Engineer: The target is the 5-fold beta-flower protein from Clostridium thermarum.

Target sequence: MEQIYDGNERKCGYMKNNIIYDKHGRKKGFIHDNVIFDKHCNPIAYVEDNMLFDMHGCPLGFIHGWEIYDMEGKRVGKVNSSWAGLLAAAGLIYLLGGFGGYGYRYGYGYGYGYGYGYNPFFGGYFW

Starting nanobody: QVQLVESGGGLVQAGGSLRLSCAASGSISNIFRVGWYRQAPGKQRELVATIIYDKYILYADSVKGRFTISRDNAKNTVYLQMNSLKPEDTAVYYCRHILLESDSVAAYWGQGTQVTVSS

The two are predicted to dock like this:
Amino acid sequence: MEQIYDGNERKCGYMKNNIIYDKHGRKKGFIHDNVIFDKHCNPIAYVEDNMLFDMHGCPLGFIHGWEIYDMEGKRVGKVNSSWAGLLAAAGLIYLLGGFGGYGYRYGYGYGYGYGYGYNPFFGGYFW
Amino acid sequence: QVQLVESGGGLVQAGGSLRLSCAASGSISNIFRVGWYRQAPGKQRELVATIIYDKYILYADSVKGRFTISRDNAKNTVYLQMNSLKPEDTAVYYCRHILLESDSVAAYWGQGTQVTVSS
């Protein structure tokens, strides 16, 4: 079991057997490989090169050490010990709206000031 | 511990060009992100262009095709080439770096450089 903490170091959930739980023990989703799923088995995000992306390939945040940051460098979560725990934490923080509240307000994010554009990481136009 | 100094701003006629520079000095660690933001009077600061991990380049829709961000790693300098300038590009332009330190993440702003585009 891996405890999940928010950016204020308060427990906000945990991971057990790759299943993501909130602080009340409610199942919120799960991890398979580097992909994060909601409780309805829909993929919602993935991690590549220590970056978290939504399923449209838009950057949500990044991992550094055992901590999770939004795209402006603000810490939004942390764990103690495991990569699976980091993925679960990123998923829980995303499901709780932790990236959307700060990372998108000032012109970063796929819907603010960005239309279709070339993204060389994915080899084509992406939104 | 990092200082960012913008230069290259000024007054230019519509349709003209400017090249902004952002020189970084001090203890430069691993760079997650460099970028340019701008703020016009009475408006919120907005992202103009950014390079993430020296790999992903994103532009605001309003500047695509006219502005180009680039970086010279040997000089620790980030550039913004601004072509086909319009009066609506008038703003203070700010450089930003987000650095990965050994146990934290640090973000820095420059002081800004004024760009004024006359009609």

Analyst: All structures and binding effects discussed here are computed predictions, not measurements.

Engineer: Numbering each chain sequentially, binder I52 rests against target M51 and M71, while S102 grazes target H64. Hypothetically, would I52Y+S102Y make binding worse or better?

Analyst: Far worse, by prediction. No reliable bound arrangement emerges. Tyrosine may be too bulky beside the methionines, though either substitution could be responsible.

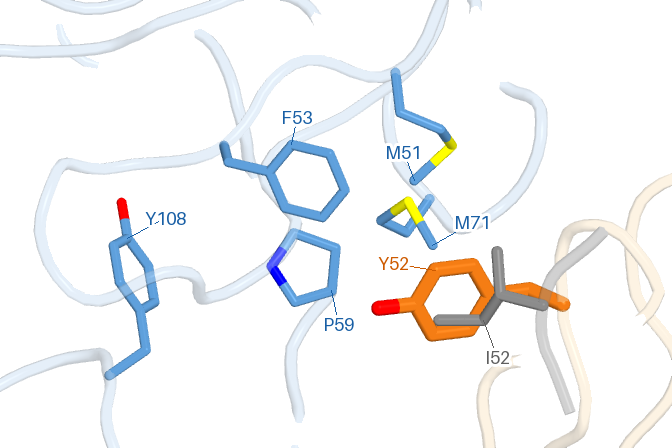
I52Y near target M51 and M71, with the old side chain gray, the new one orange and target residues blue. Dashes in these pictures mark polar contacts in a single prediction; some don't hold up in repeat predictions, and the text doesn't count them.

Engineer: Binder R33 forms a salt bridge with target E72, hydrogen-bonds to the M71 backbone and contacts Y108. Binder S102 grazes target H64. Does R33E+S102P weaken binding?

Analyst: No, it strengthens predicted binding, and this mutant becomes the parent sequence. E33 only brushes target Y102, and P102 still grazes H64. The binder shifts: its R96 hydrogen bond moves from the backbone of target E72 to that of M71, and its L58 meets target P59. One arginine may suit this spot better than two, but neither substitution is isolated.

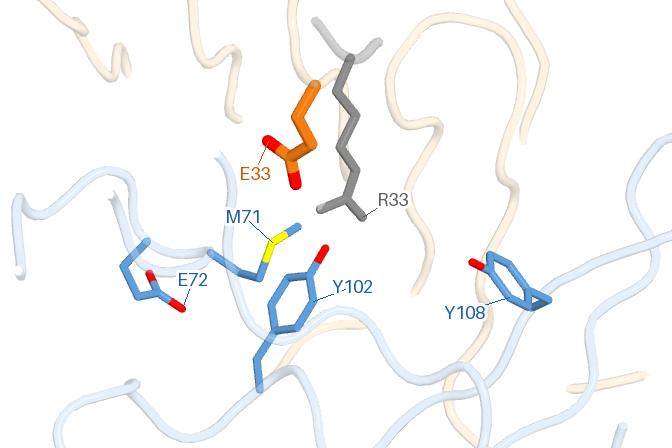
R33E with target M71, E72, Y102 and Y108.

Engineer: Binder F32 nestles against target M51, F62 and M71, and R96 bonds to target M71 and E72. Is F32L+R96N worth synthesizing for tighter binding?

Analyst: No, it is expected to bind far worse, with no dependable placement. Losing the aromatic ring, the salt bridge or both could explain that.

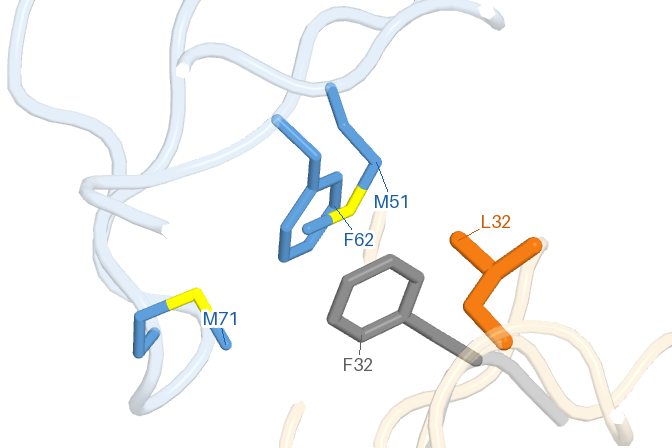
F32L with target M51, F62 and M71.

Engineer: Binder E33 brushes target Y102, and K55 pairs with target D49. How would you characterise the impact of E33R+K55R on the bound state?

Analyst: The modelled bound state is destabilised. R55 keeps the salt bridge, and R33 regains its bonds to target M71 and E72, while the pose shifts and binder R96 loses M71. Arginines 33 and 96 may compete, although K55R could also contribute.

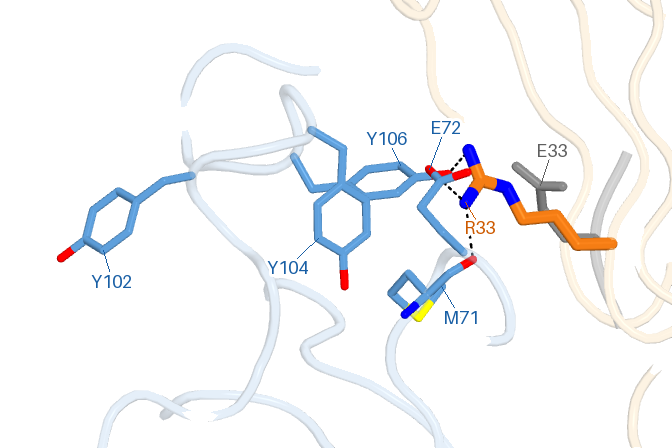
E33R with target M71, E72 and Y102.

Engineer: Binder Y53 lies against target M51, and P102 skims target H64. Would Y53R+P102S make this a worse binder or a better one?

Analyst: Better, as predicted, so it is the new parent sequence. R53 keeps M51 and adds a hydrogen bond to the target D49 backbone, binder Y56 gains contact with M51, and S102 still skims H64. Arginine's long stem and polar tip plausibly serve both packing and bonding, though removing proline may also help.

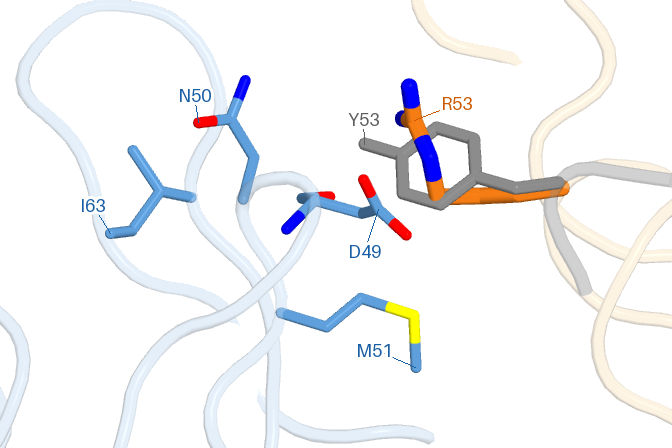
Y53R with target D49, N50 and M51.

Engineer: Binder F32 touches target M51, F62 and M71. Does F32Y alone weaken binding?

Analyst: Yes, predicted binding falls sharply. Y32 retains F62 but loses both methionines. The added hydroxyl is probably poorly accommodated in this hydrophobic patch.

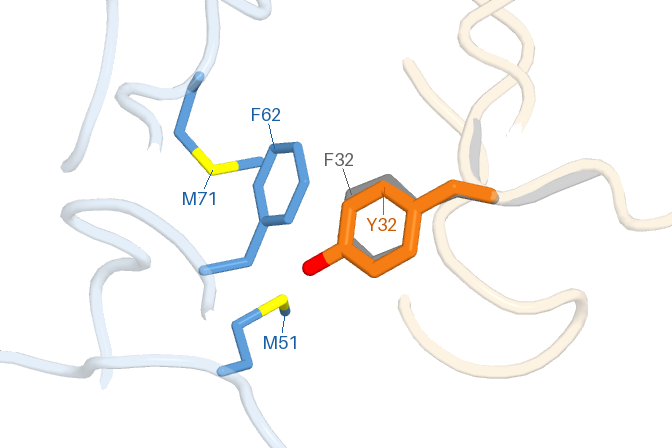
F32Y near target M51, F62 and M71, with the old binder laid onto the new pose.

Engineer: Binder L100 and V105 both contact target F62 and H64, with V105 also reaching Y69 and G73. Is L100T+V105K worth making if I want tighter binding?

Analyst: No, it is predicted to bind much worse, and no trustworthy complex forms. Both substitutions put polar groups against the target's rings, which likely spoils the packing of CDR3.

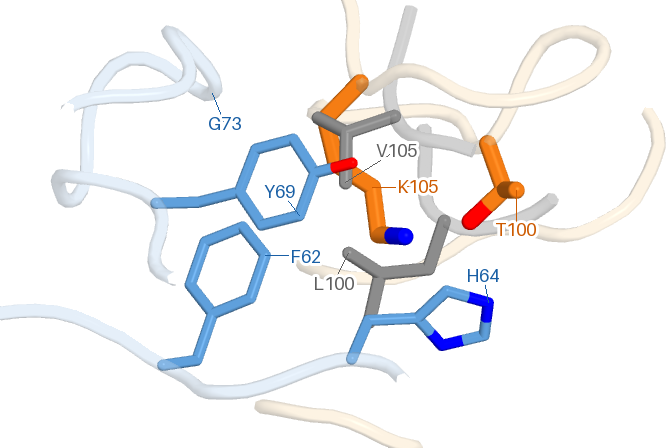
L100T+V105K with target F62, H64, Y69 and G73.

Engineer: Binder R96 bonds to target M71 and E72, while V105 lies along target F62, H64, Y69 and G73. What does R96H+V105R do to the bound state?

Analyst: It is greatly destabilised in the prediction, leaving the binder's position uncertain. Histidine is shorter than arginine and mostly neutral, so it may miss E72, while R105 brings charge into a hydrophobic contact. Their effects cannot be separated.

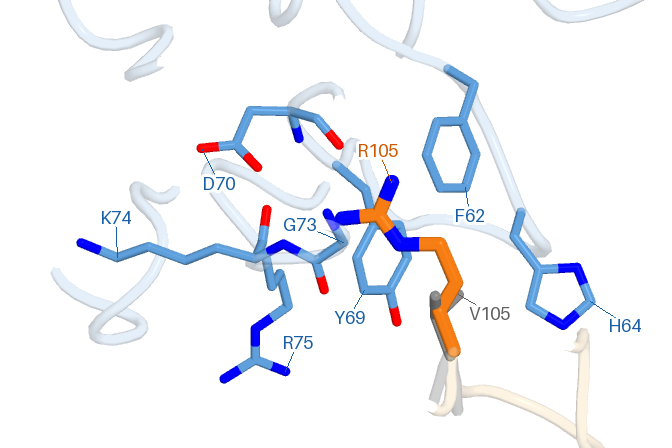
V105R laid onto the earlier pose, with target F62, H64, Y69 and G73.

Engineer: Binder F32 sits against target M51, F62 and M71, and A107 lightly touches target E72. Hypothetically, is binding worse or better with F32V+A107S?

Analyst: Computed binding is far worse, without a credible pose. Valine is probably too small to span the patch, though serine may share the blame.

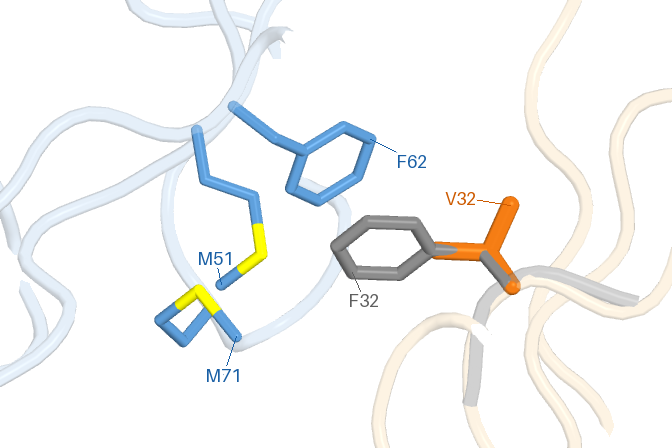
F32V laid onto the earlier pose, with target M51, F62 and M71.

Engineer: Does F32S by itself, replacing the ring in that same patch, weaken binding?

Analyst: Yes, severely, according to the prediction. The binder finds no convincing placement. A small polar side chain presumably cannot replace the hydrophobic surface that phenylalanine buries.

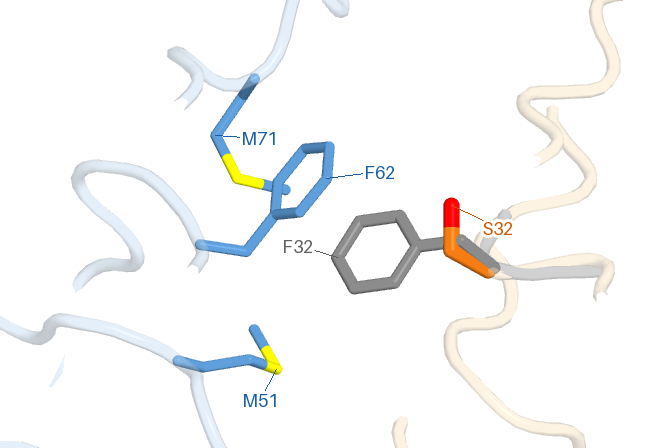
F32S laid onto the earlier pose, with target M51, F62 and M71.

Engineer: While binder F32 occupies that patch, I57 makes a backbone-to-backbone hydrogen bond with target G109. Is F32D+I57Y worth synthesizing for higher affinity?

Analyst: No, expected affinity is far lower, and no clear binding mode appears. Burying aspartate among hydrophobic residues is likely costly. A backbone bond need not depend on the side chain, so the role of I57Y is unclear.

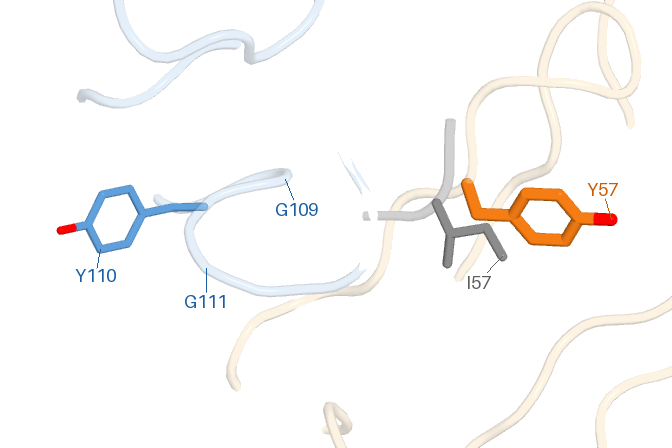
I57Y with target G109, Y110 and G111.

Engineer: Binder Y56 hydrogen-bonds to target D49 and leans on M51, F53 and Y108. How does Y56R affect the bound state?

Analyst: The predicted bound state is strongly destabilised. The binder shifts, and R56 forms a salt bridge with target E48, keeping only F53 of its former partners. The new charge pair apparently cannot make up for tyrosine's packing and hydrogen bond.

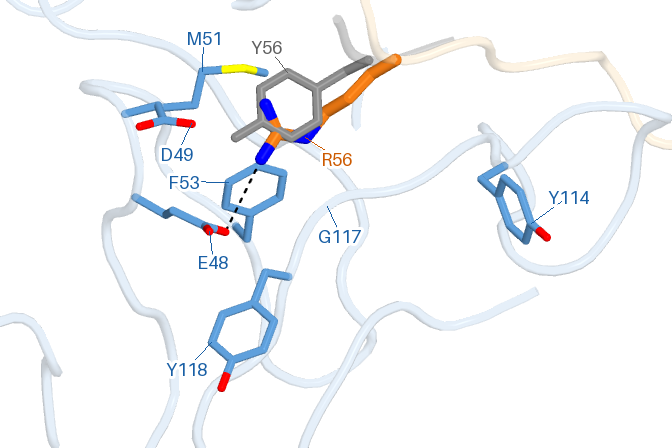
Y56R with target E48, D49, M51 and F53.

Engineer: Binder A107 makes only glancing contact with target E72. Would A107V make binding worse or better?

Analyst: Better in the prediction, and this mutant becomes the parent sequence. V107 just grazes target E72 and G73, but the pose adjusts and binder framework residue L47 gains contact with target Y108. The benefit may come from that repositioning, since the local contacts explain little.

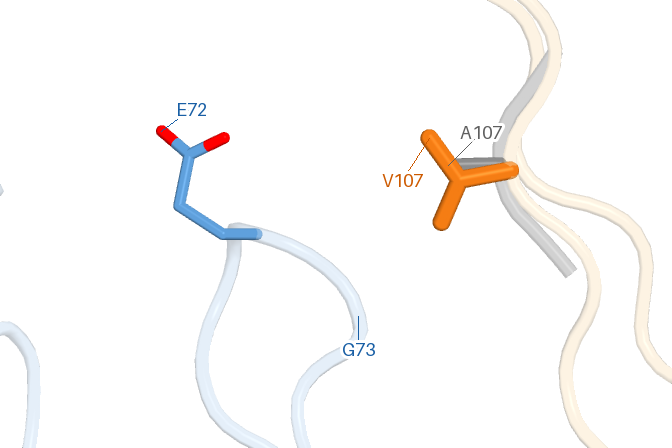
A107V near target E72 and G73, with the old binder laid onto the new pose.

Engineer: Binder F32 contacts target M51, F62 and M71, and L58 rests on target P59. Does F32I+L58S weaken binding?

Analyst: Yes, it is predicted to. I32 holds M51 and F62 but loses M71, and S58 has no steady partner. As the pose shifts, binder I52 also loses M71 and Y56 loses M51. Isoleucine may partly stand in for the ring, but either substitution could account for the decline.

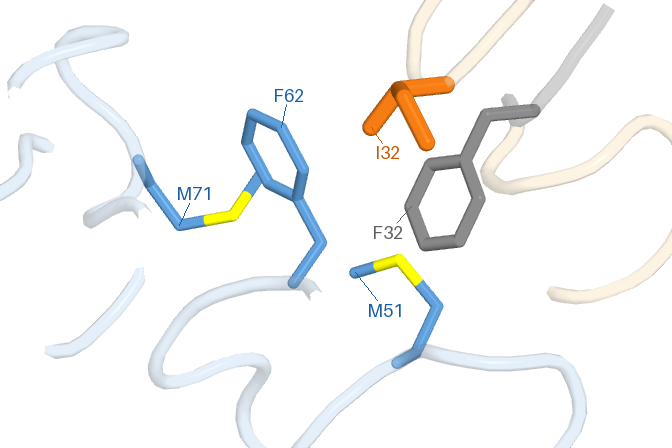
F32I with target M51, F62 and M71.

Engineer: Binder S104 hydrogen-bonds through its backbone to target H64, and V105 meets target F62, H64 and Y69. Is S104E+V105I worth making for tighter binding?

Analyst: No, it is expected to bind worse. E104 keeps the backbone bond, and I105 keeps those partners and adds target G73 in a shifted pose. These contacts do not explain the loss.

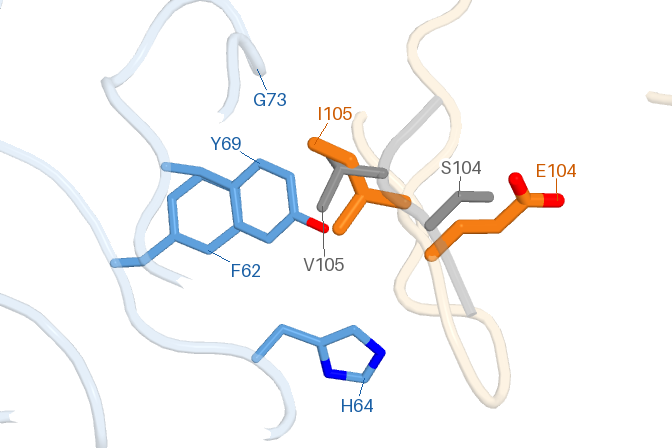
S104E+V105I with target F62, H64, Y69 and G73.

Engineer: Which design comes out best, and what does this target want from a binder?

Analyst: The best carries R33E+Y53R+A107V, with position 102 back at serine. It is predicted to bind far better than the start, with a confidently modelled interface.

Final sequence: QVQLVESGGGLVQAGGSLRLSCAASGSISNIFEVGWYRQAPGKQRELVATIIRDKYILYADSVKGRFTISRDNAKNTVYLQMNSLKPEDTAVYYCRHILLESDSVAVYWGQGTQVTVSS

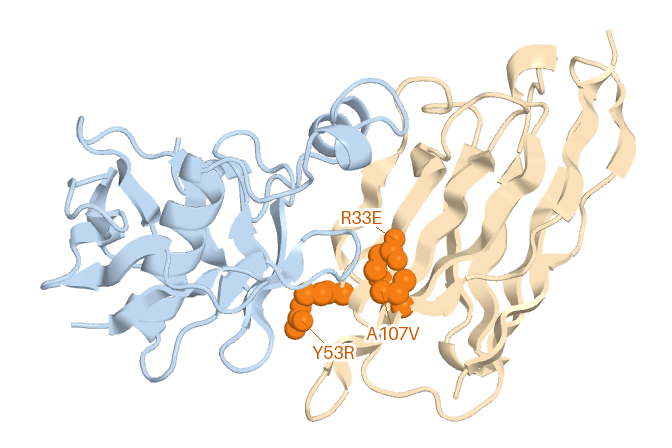
The whole final complex, with the target pale blue, the binder pale orange and side chains that differ from the start as orange spheres.

Analyst: The predictions favor hydrophobic cover for target M51, F62 and M71, centred on phenylalanine at binder position 32 with I52 alongside. They also favor tyrosine at 56, which packs against target M51 and F53 and joins binder K55 in engaging target D49, and valine over alanine at 107.

On the less direct evidence of paired substitutions, they favor binder R96 facing target M71 and E72, glutamate rather than a second arginine at 33, and arginine at 53. Aliphatic L100 and V105 suit the surface around target F62 and H64, as L58 suits target P59.

They argue against shrinking binder F32 or making it polar, even by one hydroxyl, and against trading the Y56 ring for a salt bridge. More tentatively, avoid extra bulk at 52, loss of the positive charge at 96, and polar or charged side chains at 100 and 105.